# A helical minibinder against a Roseburia PadR regulator

The starting design was a 69-residue minibinder that laid two helices against a largely helical target, the PadR N-terminal domain-containing transcription regulator from an unclassified Roseburia.

Target sequence: MSNQDTFKKGSVELLVLALLQESNLYGYQISQLVKERSGNILTIPEGSMYPTLYRLEDKGYISGEKRKIGKRLTRVYYHLEPAGKDYLKELLDSFYTVNKAIERVLNYDAAEQCKNAEGDSNE

Starting binder sequence: GPEELTEEELEELAKRYLERARAFMKAYKELAENGGGSDEEREDLEDFAFFFAAPAIYLYVELKKKKKS

The predicted pose of the binder on its target:
């Protein structure tokens, strides 16, 4: 598997788990909330969401509950499990670690450029 | 960490992450519209947009929880 697939998979997992902290949701709702809460930046089609939902459910991080919505319509509502809350924390810790390293590199380069602009410490 | 930040600091952090995601997504769309860049370069831009947008959305969920408590 490419690293790109792993990055996006982890980010989509984080999105799903974060939204389920708020309320129980079915797949279409999750897809719409990602779009709405990202300010229309991200679009994840509902069909693309289900592999992530199934993986999280298989791991015990979320659980699906079938509900009837009228005579012939059934929807699966997902809710966040305690293990899923722990996994969300792991994902966030990983993000903050990577972002902290990125910020350190960016700030180091900016500080070096500032030193070079201010004086002759560039040797 | 973010659990020690004030509501104002959390909102500023979420806005900053979302602004980064927006910038990556804008670059992605410009390359896709112009047919520029490799498939890998376009995928990288989209991946970074998701990388920053996901924690931003998490922070907004946390902000809503704090305002209701």
């Amino acid at each position: 598997m490419s690293n790109q697939d792993t990055f996006k998979k982890g980010s989509v997992e984080l999105l799903v788990l974060a939204l389920l902290q708020e309320s129980n949701l079915y797949g279409y709702q999750i897809s719409q909330l990602v779009k709405e809460r990202s300010g229309n930046i991200l679009t994840i089609p509902e069909g693309s969401m289900y592999p992530t939902l199934y993986r999280l459910e298989d791991k015990g991080y979320i659980s699906g509950e079938k509900r009837k919505i009228g005579k012939r319509l059934t929807r699966v509502y997902y809710h966040l499990e305690p293990a899923g809350k722990d996994y969300l924390k792991e994902l966030l810790d990983s993000f903050y670690t990577v972002n902290k390293a990125i910020e350190r590199v960016l700030n180091y380069d900016a500080a070096e450029q500032c030193k070079n602009a201010e004086g002759d410490s560039n040797e | 960490g973010p659990e020690e930040l004030t509501e104002e600091e959390l909102e500023e952090l979420a806005k900053r992450y979302l602004e980064r995601a927006r910038a990556f997504m804008k670059a992605y769309k410009e390359l896709a519209e112009n047919g520029g860049g490799s498939d890998e370069e376009r995928e990288d831009l989209e991946d970074f947009a998701f990388f920053f947008a996901a924690p931003a959305i998490y922070l907004y969920v946390e902000l809503k929880k704090k305002k209701k408590s």

The binder's second helix did most of the work, setting F50, F51, A54, I57 and Y58 against a mostly hydrophobic surface that included target L14, L15, L42 and F95. The first helix covered target I41, and salt bridges reached target K8, E22 and E103. All structures and binding effects here were computed, and however believable, none was measured.

## Y17V and I57S

We began with binder Y17, which lay against target F95, and I57, which nestled among target L15, L19, R37 and S38. Replacing them with valine and serine was predicted to weaken binding sharply. The mutant had no reliable placement on the target. Both replacements removed nonpolar surface, so either could have been responsible.

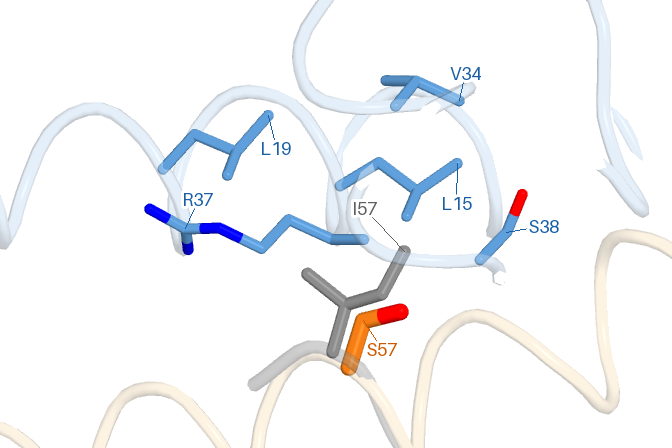
I57S, overlaid on the earlier design's pose, with the old side chain gray, the new one orange, and target L15, L19, R37 and S38 blue. Throughout, dashed lines are the polar contacts of just the one model drawn; the text goes by what most predictions agree on, which may be fewer bonds.

## D44G

Binder D44, in the second helix, only grazed target Q4. With glycine there, predicted binding was stronger, and this mutant became the running best. G44 made no lasting contact, and binder D47 lost its hold on target Q4. The contacts did not explain the gain.

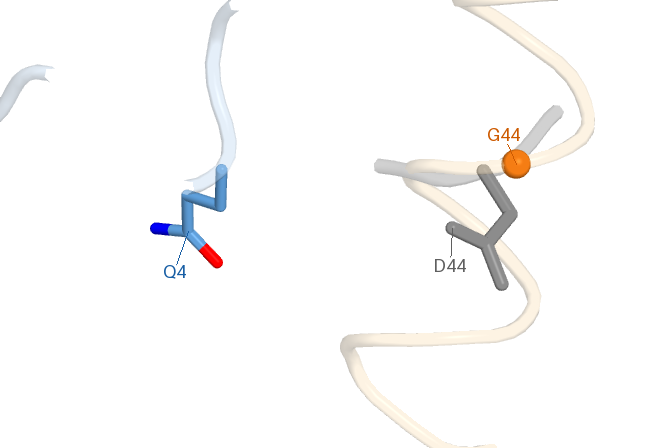
D44G beside target Q4.

## A21W, D47Y and F51L

On the binder, A21 brushed target I41, D47 brushed target F7 and K8, and F51 sat among target F7, F95, V98 and I102. Together, their replacements were predicted to impair binding severely, leaving no dependable pose. The new rings may have crowded the interface, or leucine may have underfilled the phenylalanine's place.

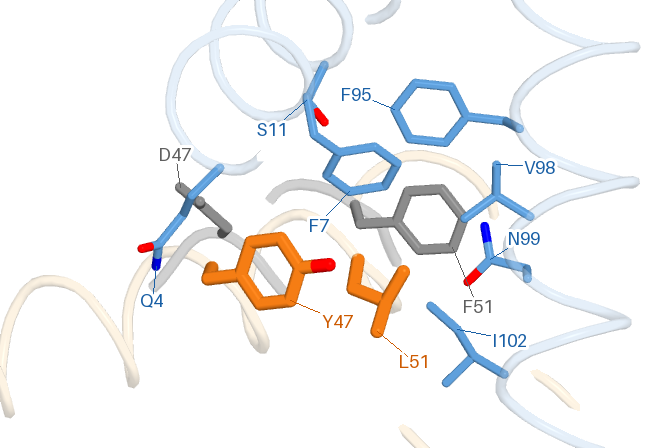
F51L and D47Y near target F7, F95, V98 and I102.

## E43Y, Y58F and V61Y

Binder E43 had no regular partner, Y58 rested on target A18, L88 and L92, and V61 met target E22. Predicted binding was far weaker for this triple mutant, whose position on the target became uncertain. Tyrosine may have been too large at 61, though the other replacements could also have contributed.

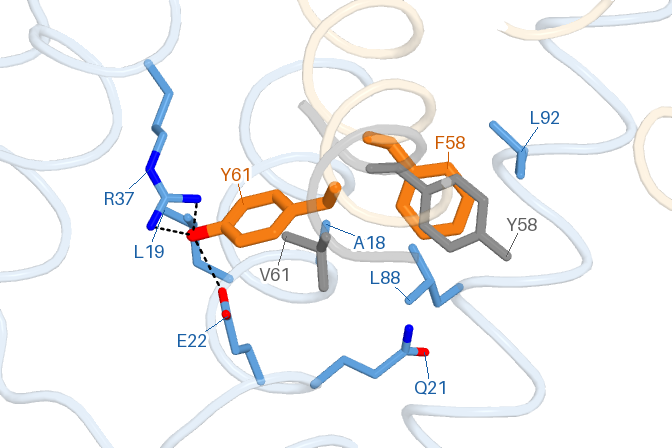
Y58F and V61Y near target A18, E22, L88 and L92.

## A54L

Binder A54 pointed its methyl group at target S11, L14 and L15. Leucine here, on its own, was predicted to weaken binding drastically, and no convincing complex emerged. The helices probably approached too closely for a larger side chain, even a hydrophobic one.

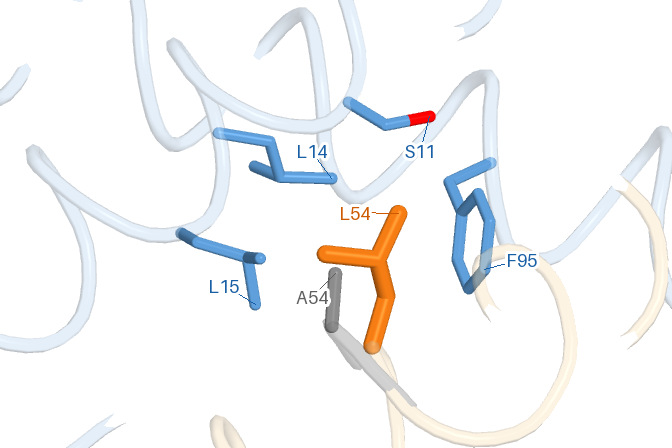
A54L facing target S11, L14 and L15.

## Y17V, A21F and D47W

This mutant shrank binder Y17, which touched target F95, and enlarged A21 and D47, in light contact with target I41 and with target F7 and K8, respectively. Predicted binding was greatly reduced, with no settled pose. Aromatics at 21 and 47 had again accompanied a loss, suggesting limited room, but Y17V had also appeared in an earlier loss.

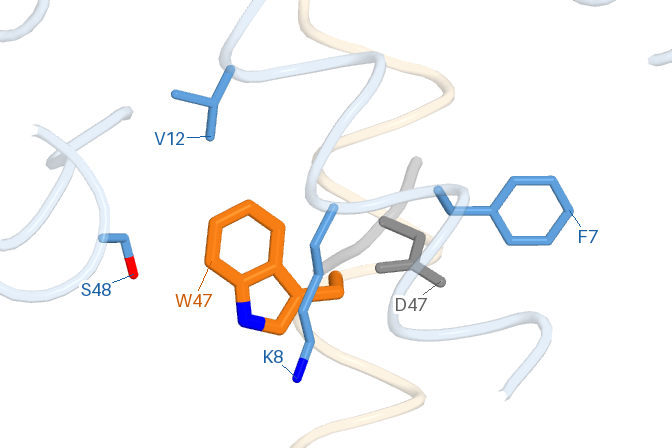
D47W near target F7, K8 and V12.

## L18S and Y58W

Binder L18 leaned on target S38 and I41, and Y58 on target A18, L88 and L92. Serine and tryptophan in their places were predicted to impair binding heavily. The mutant could not be placed reliably, perhaps because serine uncovered target I41 or the wider ring did not fit.

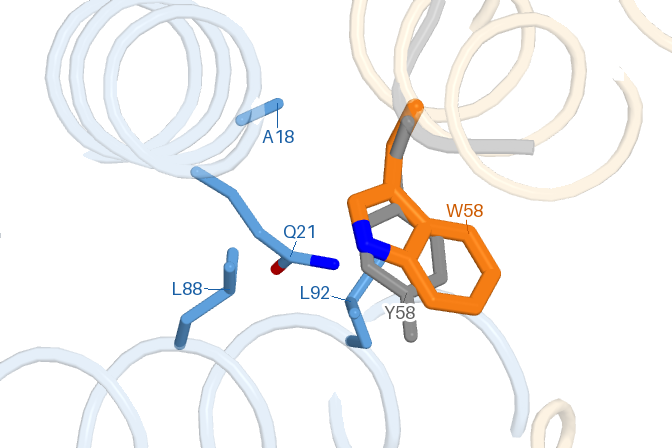
Y58W near target A18, L88 and L92.

## E46Q

Binder E46 formed a salt bridge with target K8. With glutamine instead, predicted binding was essentially unchanged, and the running best stayed. Q46 hydrogen-bonded to the same lysine, so a neutral polar partner apparently sufficed.

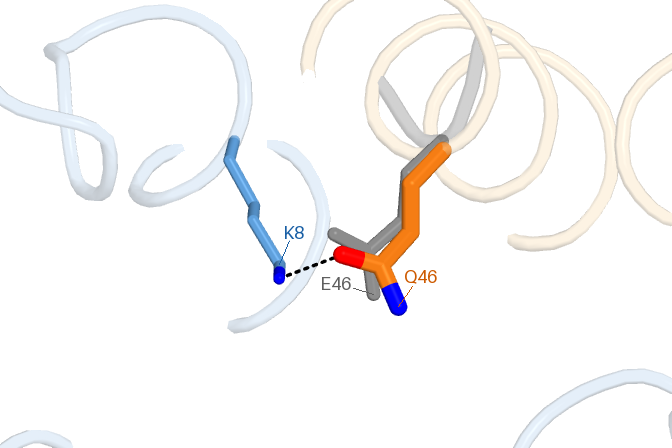
E46Q beside target K8.

## E43R

Next came a charge reversal at binder E43, which had no persistent target contact. Predicted binding stayed about the same, and the replacement was not kept. Arginine found no lasting partner either, suggesting that charge mattered little here. Binder F51 slipped from target I102 at no evident cost.

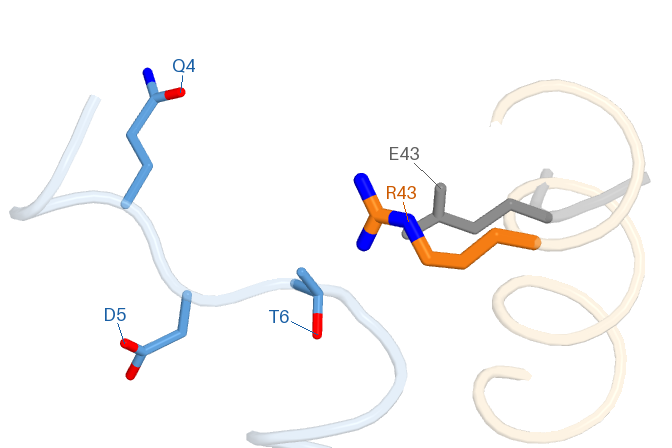
E43R near target Q4, D5 and T6.

## I57Y

Binder I57, surrounded by target L15, L19, R37 and S38, became tyrosine. This single replacement was predicted to weaken binding greatly and left no trustworthy pose. The hollow seemed to suit a compact aliphatic group better than a long, rigid ring.

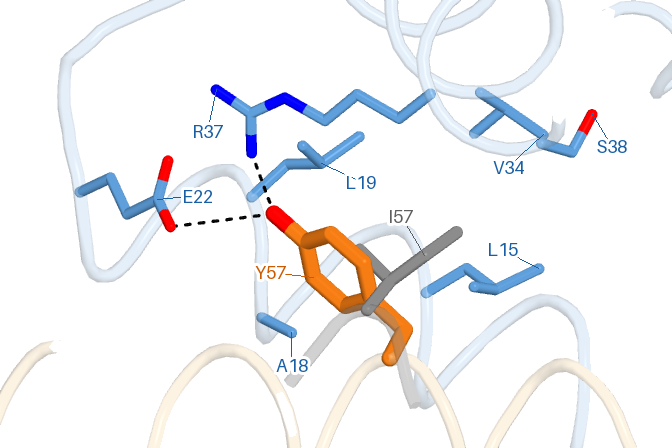
I57Y among target L15, L19, R37 and S38.

## F51Y and A54Q

Here, polar groups were added at binder F51, which contacted target F7, F95, V98 and I102, and at A54, which faced target S11, L14 and L15. Predicted binding was much weaker, and the complex was poorly defined. Given the leucine result, crowding at 54 was a likely cause, although F51Y may have added to it.

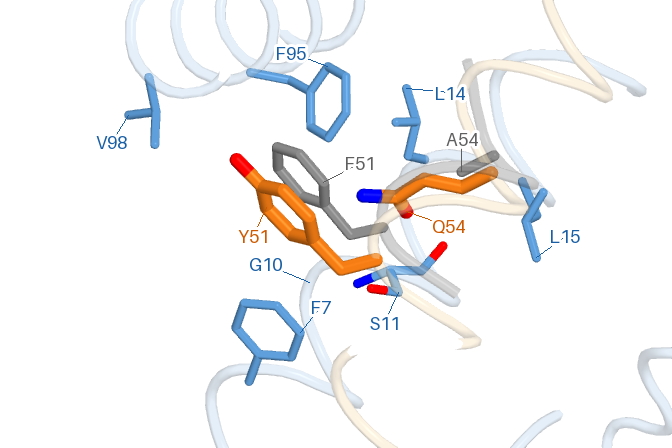
F51Y and A54Q near target F7, S11, L14, L15 and F95.

## P55W and L59V

Binder P55 touched target L14 and F95, while L59 skimmed target Y96. The double replacement was predicted to impair binding. W55 reached target L92, F95, Y96 and N99, and V59 made no regular contact. Binder V61 gained target A18, but Y17 and F52 left target F95, and F50 left target L15. The large ring may have won its contacts by displacing its neighbors.

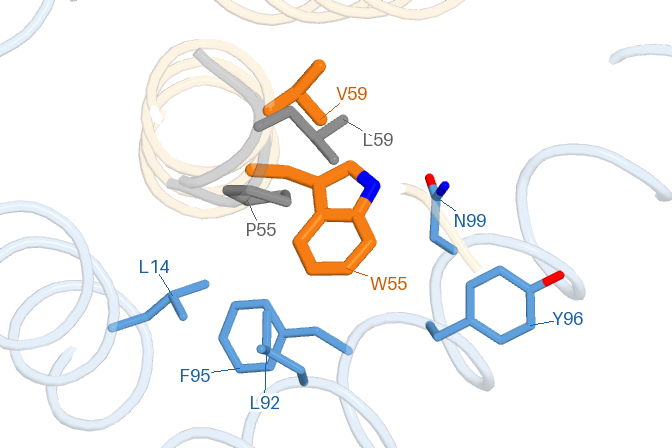
P55W and L59V near target L92, F95, Y96 and N99.

## P55L and K64R

Binder P55, against target L14 and F95, became leucine, and K64, paired with target E22 but close to the positive target R37, became arginine. Predicted binding was improved, making this the running best.

L55 kept target F95, and R64 had the same charged neighbors as the lysine. Binder P2, Y17 and F50 actually lost contact with target Y96, F95 and L15, respectively, so the contacts offered little explanation. Leucine may have steadied the helix, since proline lacks a backbone NH, but neither replacement was tried alone.

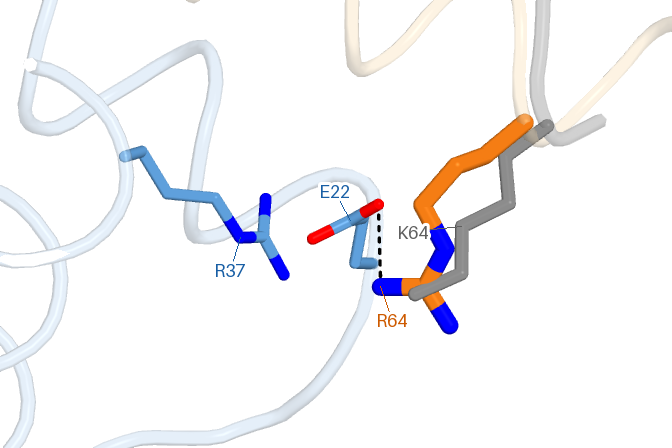
K64R near target E22 and R37.

## R20Y and F51Y

Binder R20 held a salt bridge to target E103, and F51 now lay against target F7, F95, V98 and N99. Tyrosine at both positions was predicted to weaken binding. Y20 merely brushed target E103 and N107. Y51 hydrogen-bonded to target N99 and the backbone of target F95 but lost target V98, while binder F48 left target I102. The new bonds apparently did not repay the lost charge pair and nonpolar contacts.

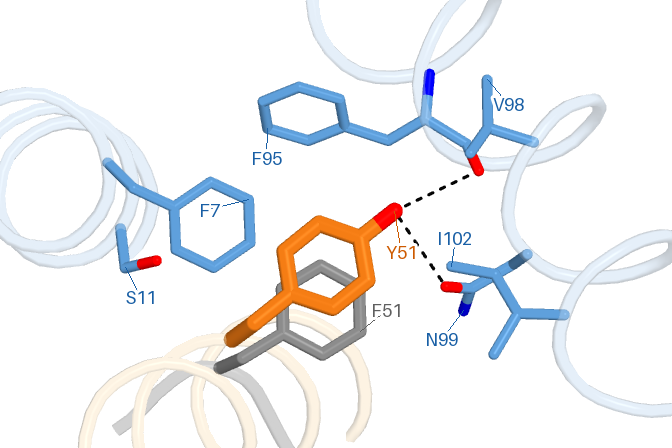
F51Y near target F7, F95, V98 and N99.

## F51P

Binder F51, in that same cluster of target F7, F95, V98 and N99, was changed to proline alone. Predicted binding was far weaker. P51 retained only target F95, and gains elsewhere, including a salt bridge from binder R16 to target E103, did not compensate. Proline probably both emptied the site and strained the helix.

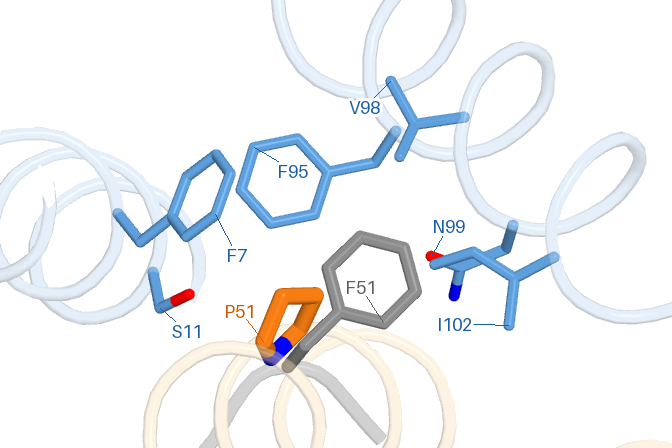
F51P near target F7, F95, V98 and N99.

## F52Y, I57V and Y60L

Binder F52 touched target I102, I57 touched target L15, R37 and S38, and Y60 had no consistent partner. These replacements together were predicted to strengthen binding and were carried into the running best.

Y52 kept target I102 and added a hydrogen bond to target N99. V57 kept the isoleucine's partners and regained target L19, L60 grazed target R37, and binder A21 settled against target I41. The new hydrogen bond and a snug valine were both plausible contributors, though neither was isolated.

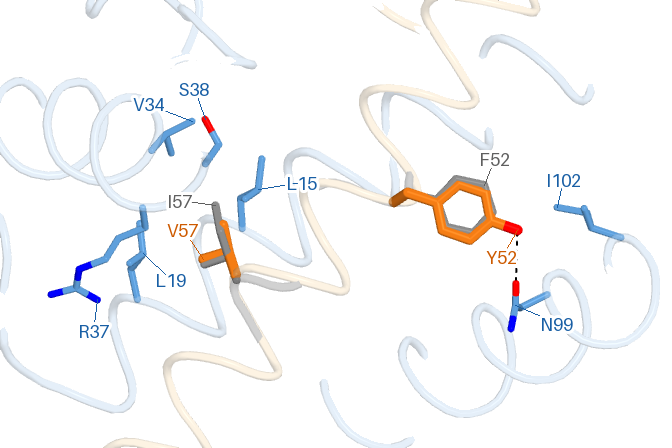
I57V and F52Y with target L15, L19, R37, S38, N99 and I102.

## A21K and R22Q

Binder A21 and R22 both rested against target I41. With lysine and glutamine there, predicted binding was markedly reduced. Both still touched target I41, while binder L55 gained target Y96 and K65 lost a hydrogen bond to target Q21. These modest shifts did not explain so large a loss, although every mutant that enlarged position 21 had fared badly.

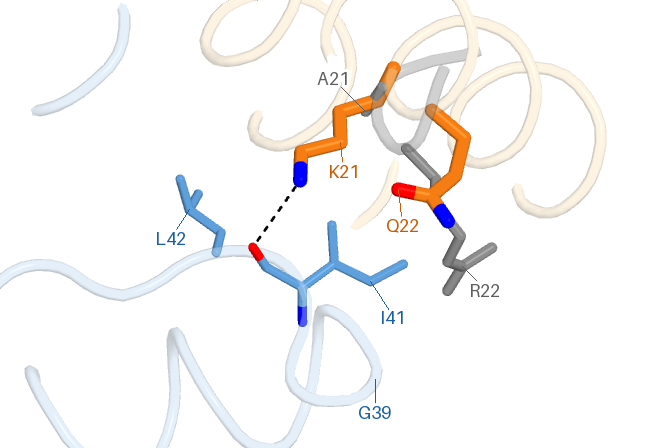
A21K and R22Q near target G39, I41 and L42.

## R20Y, M25Q and E62F

Binder R20 paired with target E103, M25 covered target I41, and E62 lightly touched target Q21. Replacing all three was predicted to impair binding substantially. Y20 gave up the salt bridge, F62 found no stable partner, and binder K65 lost its bond to target Q21. Q25 stayed on target I41 and hydrogen-bonded to its backbone. The missing salt bridge, shared with the earlier R20Y mutant, was one likely cause.

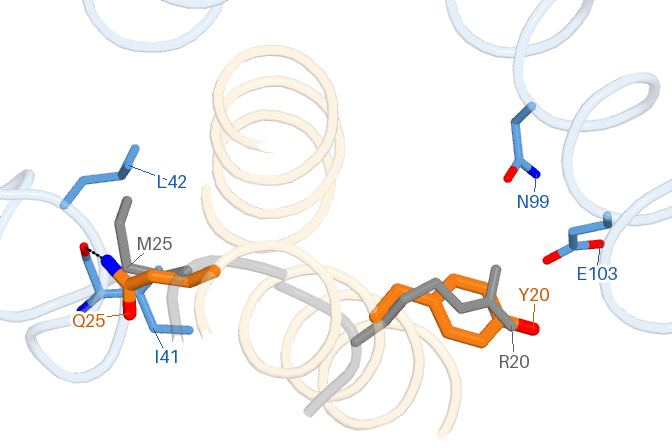
M25Q and R20Y near target I41, L42, N99 and E103.

## F51E and L55M

Binder F51 contacted target F95, V98 and N99, with a backbone hydrogen bond to target S11, and L55 lay on target F95. Glutamate and methionine in their places were predicted to weaken binding. E51 only skimmed target F7, S11 and F95, whereas M55 spread across target L92, F95 and Y96. Binder Y17 and Y52 gained target F95, but V61 and K65 lost target A18 and Q21. Swapping a ring for a charge on this nonpolar patch probably outweighed the gains.

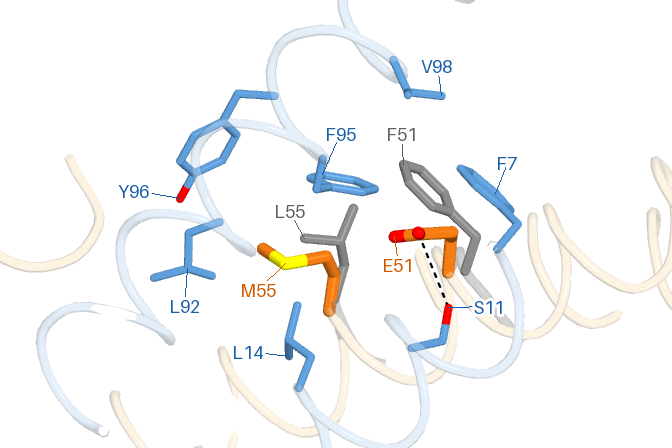
F51E and L55M near target F7, S11, L92, F95 and Y96.

## The final design

The best design overall carried D44G, F52Y, P55L, I57V, Y60L and K64R. Its predicted binding was far stronger than that of the starting design, and its interface was modelled with confidence.

Final binder sequence: GPEELTEEELEELAKRYLERARAFMKAYKELAENGGGSDEEREGLEDFAFFYAALAVYLLVELRKKKKS

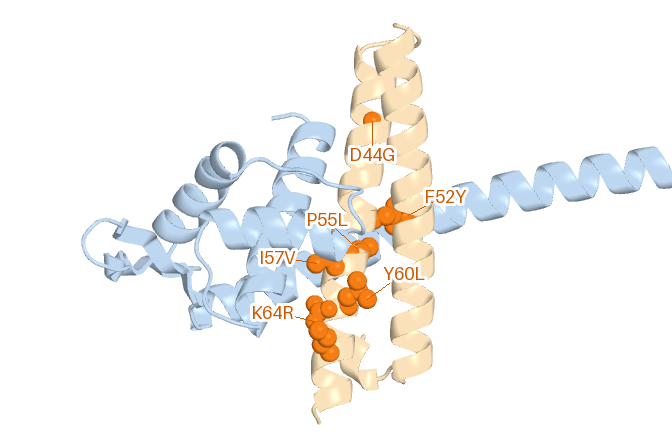
The final complex, with the target pale blue, the binder pale orange, and side chains that differ from the start as orange spheres.

## What this target wants from a binder

The predictions favor a helix with closely fitted nonpolar side chains. Binder 54 is best left as alanine against target S11, L14 and L15. Position 57 suits valine or isoleucine near target L15 and L19, and 51 suits phenylalanine against target F95 and V98. Binder F50, never varied, and Y58 extend that core, while L18, A21, R22 and M25 cover target S38 and I41.

Around the core, the predictions favor arginine at 20 for target E103, a positive residue at 64 for target E22, and tyrosine at 52 for target N99, with leucine at 55 on target F95. These preferences come from combined replacements and are less certain. Glycine at 44 helped on its own, for unclear reasons, while 43 accepted either charge and 46 accepted glutamine.

The clearest things to avoid are bulk at 54 or 57 and proline at 51. Larger residues at 21, aromatics at 47 and other replacements at 51 or 58 are also suspect. Added contacts or hydrogen bonds did not by themselves ensure stronger predicted binding.